Substitutions in a nanobody against magnesium-dependent phosphatase 1

The target is magnesium-dependent phosphatase 1 from Cimex lectularius: MIPGLSRNPKFPKLVVFDLDYTLWPFYIDTHVTPPFRHSSNGKIVDHFGKKVEIYPQVPEVLEHLHKEGVQMAVASRTTELEGAQQLTSLLGWDKYFKFKEIYPGSKVAHFQKFKEYTGLAFSDMLFFDDESRNITDLKKLNVTSILVNNGMTMRLLMEGLNQFARSS

The starting nanobody, numbered sequentially and not by an antibody scheme: EVQLVESGGGLVQAGGSLGLSCSASGLDISKYSMGWYRQAPGKQREFVARIFIDGMALYADTVKGRFTISRDNAKNTVYLQMNSLKPEDTAVYYCSSGRGANVLYWGQGTLVTVSS

In silico complex, binder last:
């Protein structure tokens, strides 16, 4: 047996994103009021007309992974389940996220569902989240977990992919 | 039918530079991420560099700043420019094509030897 012959650095088989302060700069259960809608100028507003914006590089991040054929999912602890589902759909994100697990509680439960749905090991997953408690919890499960400080960017995506490749 | 053929390998002194090429046939590289891997004697094959369909590049920490991956889709060719070479860069270098976590095709490899 020739040692080392078949093992390549891994690329993630599932990339999981938090929502609040990861893909958009607000808490959906406090800072805005569902339902959301497209306004006459094509922007998205909440029930009271408050403008809803996402972090500027998020479309590029999602499209990059989509073009590479990578499965993606959402894991959110928000109590605003219906609003988060609606907003991600209005943003045109249904084509990106094969799974959306949106409900309160530890994200360990969210990731157990991803494992059930996909059959993937946690070590095949890459996770981005702005809250250190979630990063700590998922690292314990051997999910490559990246703390997000100012929303998703292409630079942070590439750093996460590099860290994932190193962890294999 | 699909072939990835590496060239440009050889013997080089430490501190020197070497450029590798990977010519593809039977495959349109503009539709794939392309990569370089290497395998030193007695070691596992390791990731070196990857260039994604959109042109973004990812590098192993051991080569970052010294190696540059590039592609010329019109020539159906991928390149690896290796500068500031070290004896630990000695390996057989393989070109690859793939998407996401999947490597679909491998080249035959080209040997790079870096003498001290």
């Amino acid at each position: 047996m020739i040692p080392g012959l078949s093992r390549n650095p891994k690329f993630p088989k599932l990339v999981v994103f938090d929502l609040d302060y990861t893909l958009w700069p607000f808490y959906i259960d406090t800072h805005v009021t569902p339902p959301f809608r497209h306004s006459s100028n094509g922007k998205i507003v909440d029930h009271f007309g408050k403008k809803v914006e996402i972090y500027p590089q998020v479309p590029e991040v999602l499209e990059h992974l989509h073009k590479e054929g990578v499965q993606m999912a959402v894991a959110s602890r928000t109590t605003e389940l219906e609003g988060a589902q609606q907003l991600t759909s209005l943003l045109g994100w249904d084509k990106y996220f094969k799974f959306k697990e949106i409900y309160p509680g530890s994200k360990v439960a969210h990731f157990q569902k991803f494992k059930e749905y996909t059959g993937l090991a946690f070590s095949d997953m890459l996770f981005f989240d702005d809250e250190s408690r979630n990063i700590t919890d998922l690292k314990k499960l051997n999910v490559t977990s990246i703390l997000v400080n100012n929303g998703m960017t292409m630079r942070l995506l590439m750093e996460g992919l590099n860290q994932f490749a190193r962890s294999s | 039918e699909v072939q990835l053929v590496e060239s440009g390998g050889g013997l080089v002194q430490a501190g020197g530079s070497l450029g590798l090429s990977c010519s593809a046939s039977g495959l349109d590289i503009s539709k794939y991420s392309m990569g370089w891997y290497r395998q030193a004697p007695g070691k596992q094959r390791e990731f070196v560099a990857r260039i994604f369909i959109d042109g973004m590049a990812l590098y192993a920490d051991t080569v970052k700043g010294r190696f540059t991956i590039s592609r010329d889709n019109a020539k159906n060719t991928v390149y690896l420019q290796m500068n500031s070479l070290k004896p630990e860069d000695t390996a057989v270098y393989y070109c690859s094509s793939g998407r996401g976590a999947n490597v679909l095709y491998w080249g035959q490899g080209t040997l790079v030897t870096v003498s001290s």

Every structure and effect described here comes from computational prediction, not from measurement.

1. What happens when the nanobody takes S33G and D54N together? S33, in CDR1, only grazes the target's E68, while D54, in CDR2, hydrogen bonds to the target's H64. The pair comes out far behind the starting design in the prediction. No reliable binding arrangement emerges, so there are no new contacts to read and no way yet to divide the blame. The starting sequence remains the working design.

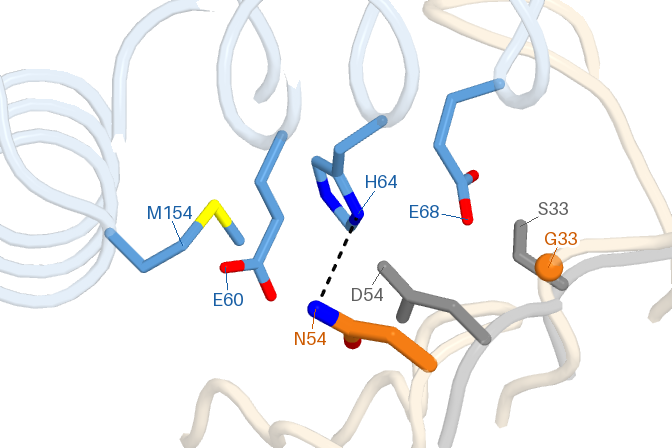
S33G and D54N near target residues E60, H64, E68 and M154, with old side chains in gray, new ones in orange and the target's residues in blue. Here and below, any dashes link polar atoms that lie close in one sampled model; the text goes by what most predictions agree on, which may be fewer bonds.

2. How does the design respond to F52L with Y59R? Both lie in CDR2, where F52 rests against the target's F11, H64, E68 and M158, and Y59 brushes its N162. Predicted affinity falls sharply, and the variant cannot be placed on the target with confidence. Leucine may fill less space than the aromatic ring does, though the new arginine could also be responsible.

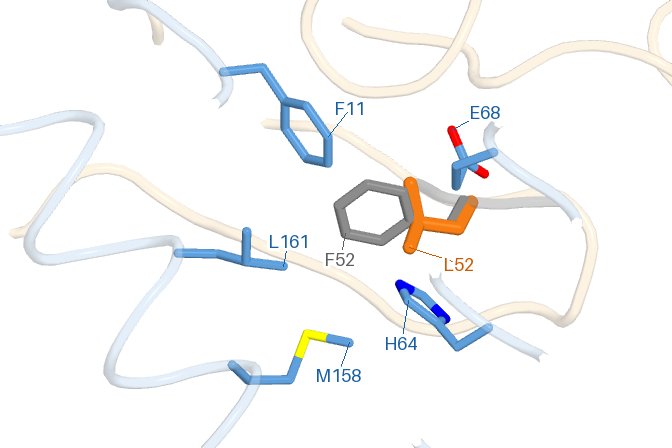
F52L, overlaid on the earlier design's pose, with target residues F11, H64, E68, M158 and L161.

3. What does S33G do alone? It removes the small serine side chain at the edge of the target's E68. This variant is predicted to bind much worse, with no dependable model of the complex. Such a light contact hardly explains the loss; perhaps glycine loosens the nanobody's own structure. S33G is therefore enough to account for the result of trial 1.

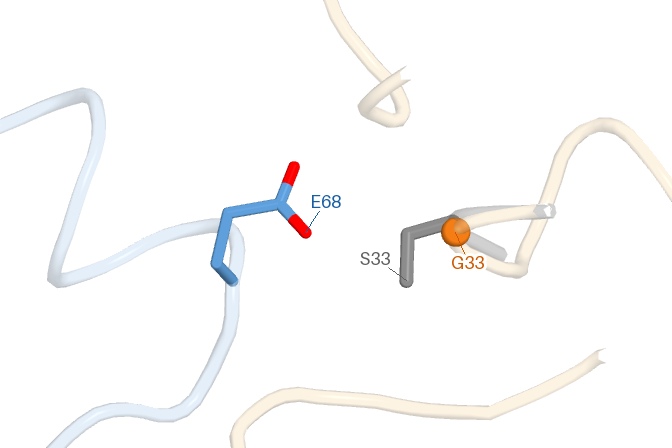
S33G beside the target's E68.

4. What follows from combining F52P with A101G? F52 holds its ring against the target's F11, H64, E68 and M158, and A101, in CDR3, lies against its F11 and K13. The combination lands far behind in the prediction, and its position on the target is uncertain. Both substitutions take away nonpolar surface next to the target's F11, and proline also restricts the backbone, so either could contribute.

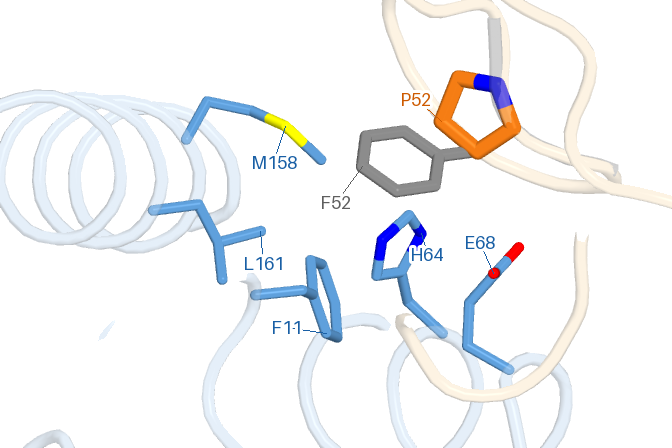
F52P, superimposed on the earlier pose, among the target's F11, H64, E68, M158 and L161.

5. How does S33G fare alongside G98L? S33 skims the target's E68, and G98, in CDR3, has no consistent contact with the target. Predicted affinity rises greatly, and the pair enters the working design. G33 still only grazes E68 and L98 makes no steady contact, but the nanobody's I53 now leans on the target's E68 and its R99 on the target's G69. Since S33G alone fares badly, G98L makes the difference in this background, although it is never tested by itself. The leucine may steady CDR3 or fill room left by the serine, an indirect effect that the contacts cannot confirm.

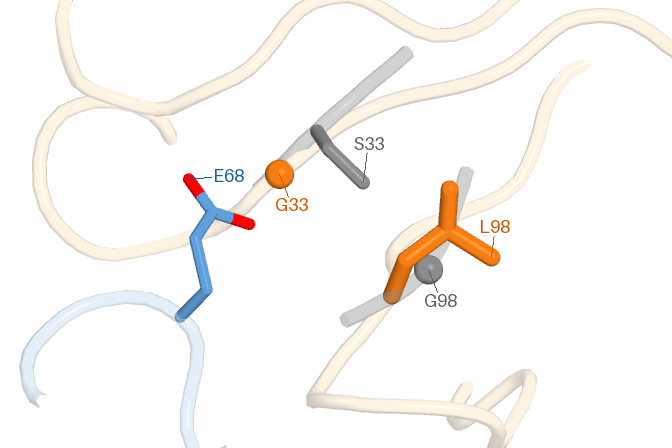
S33G and G98L, shown with the target's E68.

6. What is the effect of D54P on this working design? The aspartate supplies a hydrogen bond to the target's H64. With proline there, the nanobody is predicted to bind much worse, and no trustworthy complex is found. Proline's side chain cannot make that bond, and its ring may also distort the CDR2 turn.

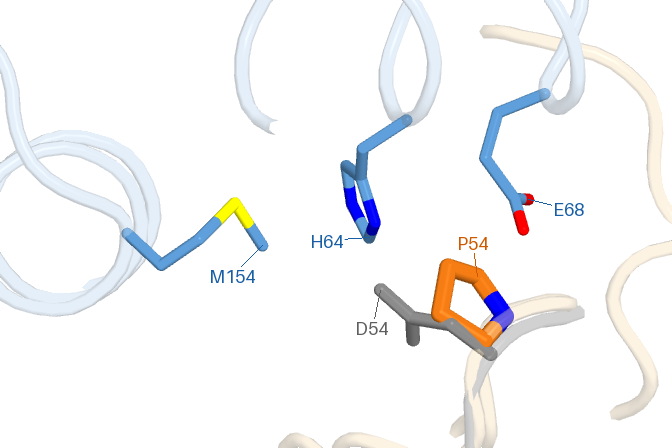
D54P, laid over the earlier pose, near target residues H64, E68 and M154.

7. And what about D54N, now without a second substitution? It replaces the aspartate bonded to the target's H64 with a neutral amide of nearly the same shape. The variant comes out ahead in the prediction and becomes the working design. N54 keeps the hydrogen bond to H64, although the nanobody's R99 loses one to the backbone of the target's K67. The likely benefit is that the bond to H64 survives without a negative charge near the target's acidic E68. A substitution from an unfavorable pair, as in trial 1, can thus deserve a separate test.

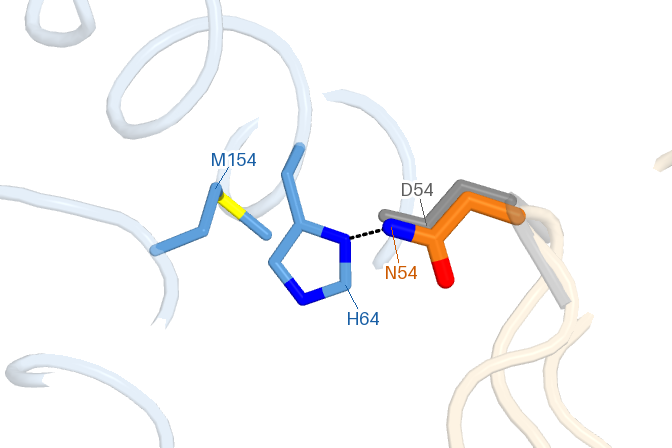
D54N with the target's H64 and M154.

8. What do I53V and A57G do to CDR2? I53 sits against the target's K67 and E68 and hydrogen bonds to E68 through its backbone, while A57 has only a glancing contact with the target's M158. Predicted affinity falls steeply, and the model settles on no clear arrangement. Valine has less reach and glycine adds flexibility, either of which might unsettle the loop, but their effects cannot be separated here.

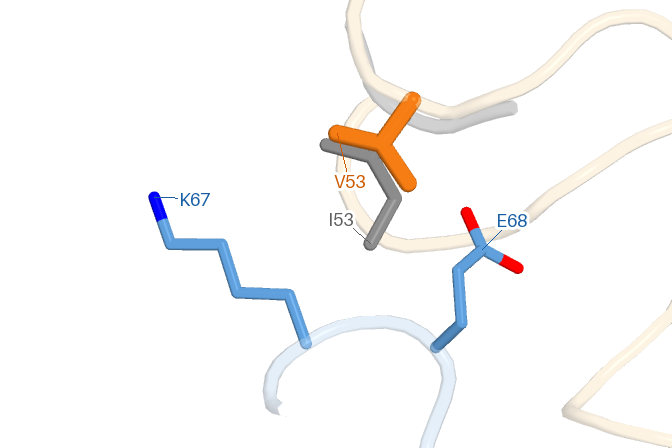
I53V next to the target's K67 and E68.

9. What difference does a single hydroxyl make, in F52Y? In the working design, F52 is surrounded by the target's F11, H64, E68, M158 and L161. The tyrosine variant is predicted to bind much worse, and its placement is unreliable. A plausible reason is that a polar group is costly to bury among the largely nonpolar side chains around the ring.

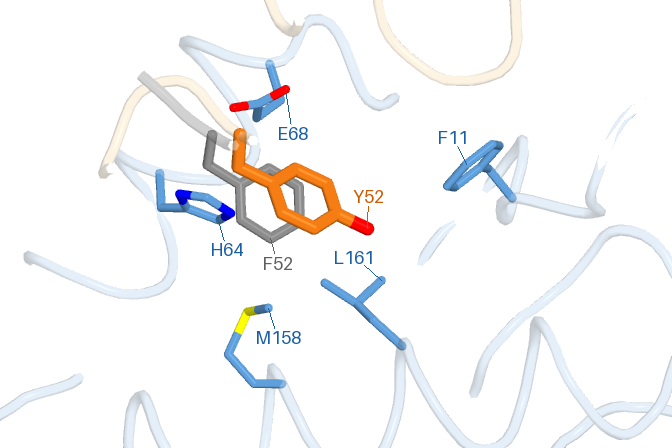
F52Y among target residues F11, H64, E68, M158 and L161.

10. How does CDR3 take G100T and V103S? G100 forms a backbone-to-backbone hydrogen bond with the target's E68, whereas V103 has no lasting target contact. Together they come out far behind in the prediction, leaving no credible complex to inspect. Glycine may allow a close approach or a backbone shape that threonine does not, though V103S could share the blame.

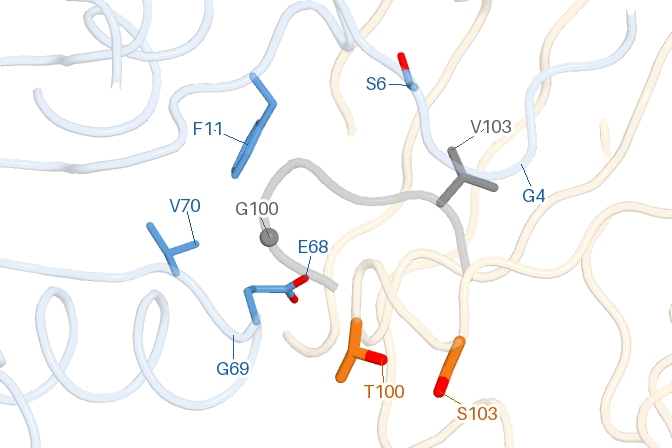
G100T and V103S, overlaid on the earlier pose, with the target's G4, S6, F11, E68, G69 and V70.

11. Where do L58I and A101G lead? L58, in CDR2, spans the target's F11, M158, L161 and N162, and A101 meets its F11 and K13. Predicted affinity falls a long way. I58 retains only N162, and G101 merely skims the target's N8, P9, F11, P12 and K13, while the nanobody's framework Y37 gains contact with P9. Isoleucine branches closer to the backbone than leucine, and glycine lacks alanine's methyl group. Both positions lose their hold on the target's F11, which probably matters, but neither can be singled out.

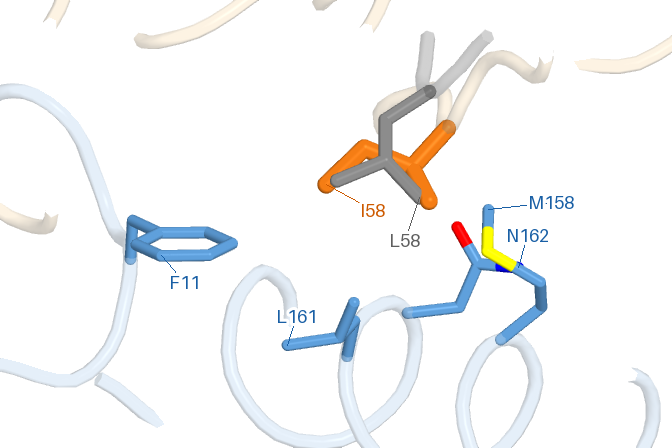
L58I with the target's F11, M158, L161 and N162.

12. What comes of A57L together with G100N? A57 lightly touches the target's M158, and G100 bonds to the backbone of its E68. The nanobody is predicted to bind far worse, and the modelled complex is too uncertain to interpret. Both positions gain bulk, so crowding is a reasonable guess. The result agrees with a need for glycine at 100 without establishing it.

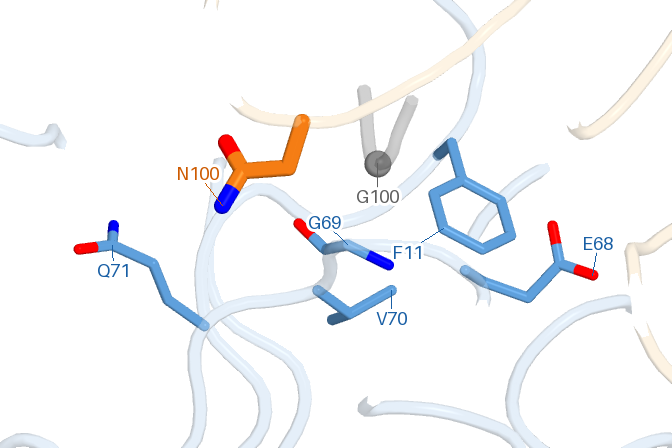
G100N, superimposed on the earlier pose, near target residues F11, E68, G69, V70 and Q71.

13. What does N54E bring? It puts a longer, negatively charged side chain in place of the asparagine that hydrogen bonds to the target's H64. This one comes out far behind in the prediction. E54 keeps the bond and also rests against H64, but its charge now lies close to that of the target's E68. Repulsion probably outweighs the added contact, which fits the preference for asparagine over aspartate.

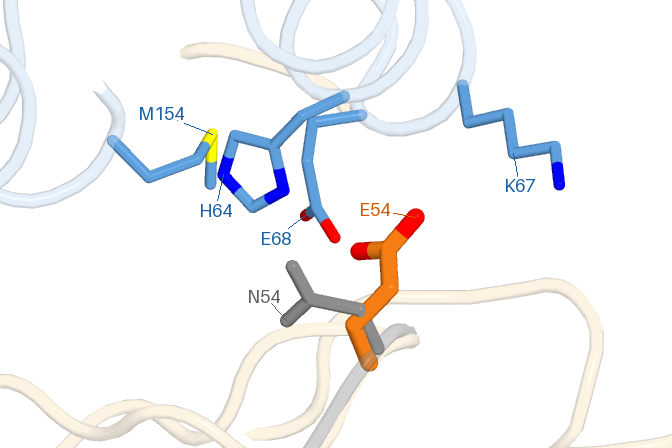
N54E beside the target's H64, K67, E68 and M154.

14. How does F52Y behave when V103F accompanies it? F52 contacts the target's F11, H64, E68, M158 and L161, while V103 makes no steady contact. Predicted affinity falls far below that of the working design. Y52 keeps the same neighbors, so tyrosine can be accommodated, and F103 reaches the target's L5, R7 and N8. The nanobody's Y37 also gains a hydrogen bond to N8. However, its N54 now touches the target's H64 without bonding, its M56 loses the target's M154, and its L58 trades the target's L161 for A165. CDR2 appears to shift, perhaps to make room for the hydroxyl, and the new peripheral contacts do not seem to compensate.

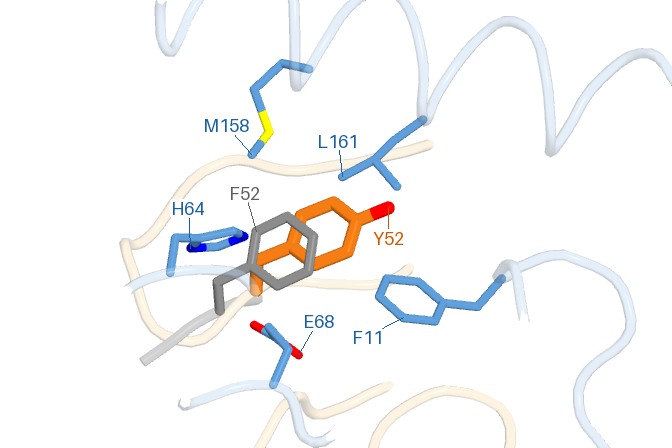
F52Y with target residues F11, H64, E68, M158 and L161.

15. What is the consequence of I53P? The isoleucine lies against the target's K67 and E68, and its backbone hydrogen bonds to E68. The proline variant is predicted to bind much worse. P53 only brushes E68 and the bond is gone, as expected for a residue with no backbone NH to donate. In CDR3, R99 leaves the target's G69 for E68 and a bond to the backbone of K67, and G100 adds a backbone bond to E68. These gains apparently cannot replace what I53 provides.

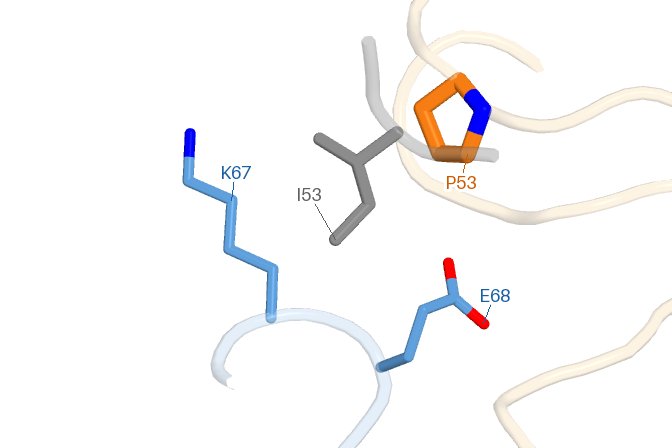
I53P near the target's K67 and E68.

16. What does G100Y do by itself? It adds an aromatic side chain where the glycine backbone pairs with that of the target's E68. Predicted affinity falls heavily, and no convincing arrangement is obtained. This time the loss belongs to position 100 alone. Along with the threonine and asparagine variants, it suggests that this part of CDR3 needs glycine's small size or backbone freedom.

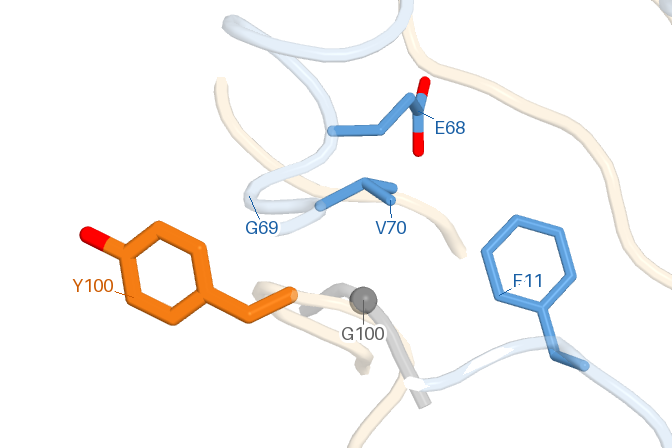
G100Y, laid over the earlier pose, with the target's F11, E68, G69 and V70.

17. What results from K31R with F52V? K31, in CDR1, has no regular target contact, while F52 touches the target's F11, H64, E68, M158 and L161. The pair comes out far behind in the prediction. R31 makes no steady contact either, and V52 keeps H64 and E68 but loses the nonpolar F11, M158 and L161. The nanobody's N54 touches H64 without its hydrogen bond, and its M56 parts from the target's M154. Valine looks too small for the site, making it the likelier cause, although K31R is not tested separately.

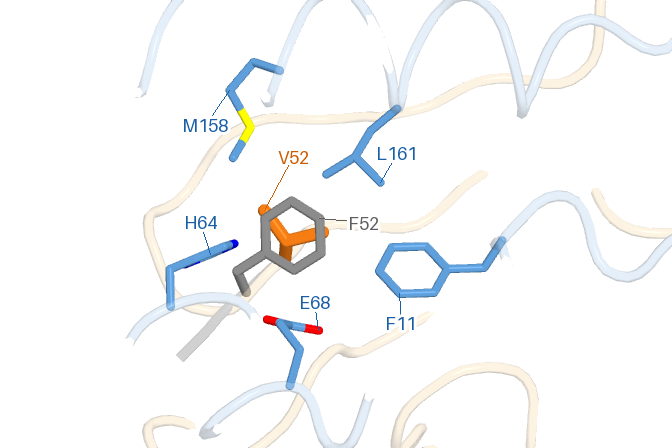
F52V among the target's F11, H64, E68, M158 and L161.

The best design overall is the one from trial 7, which carries S33G, D54N and G98L. Its interface is modelled with confidence, and it is predicted to bind much better than the starting nanobody.

Its sequence is: EVQLVESGGGLVQAGGSLGLSCSASGLDISKYGMGWYRQAPGKQREFVARIFINGMALYADTVKGRFTISRDNAKNTVYLQMNSLKPEDTAVYYCSSLRGANVLYWGQGTLVTVSS

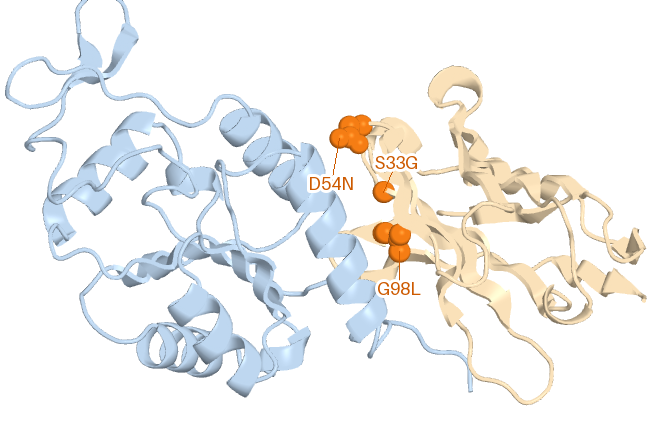
The whole final complex, with the target in pale blue, the nanobody in pale orange and the side chains that differ from the start as orange spheres.

What, then, does this target want from a binder? The predictions favor nonpolar coverage of its loop residue F11 and its helical M154, M158 and L161. The nanobody provides this mainly through CDR2, with phenylalanine at 52, methionine at 56 and leucine at 58, helped by the small A101 in CDR3. Every variant that replaces F52 fares much worse, including the one with only an added hydroxyl.

The target's E68 is the polar center of the site. In the model it forms a salt bridge with the nanobody's R50 and hydrogen bonds with the backbones of I53 and G100. The predictions favor keeping isoleucine at 53 and glycine at 100, with a short, neutral hydrogen-bonding side chain at 54 to meet the target's H64. They also favor leucine at 98 together with glycine at 33, apparently for an indirect reason. At the rim, the nanobody's framework F47 and D61 touch the target's K10 and R166, respectively, and its K64 sets a like charge near R166; no trial tests these positions.

The changes to avoid, on these predictions, are negative charge at 54, proline at 53 or 54, a smaller or more polar residue at 52, added bulk at 100, and glycine at 33 without leucine at 98.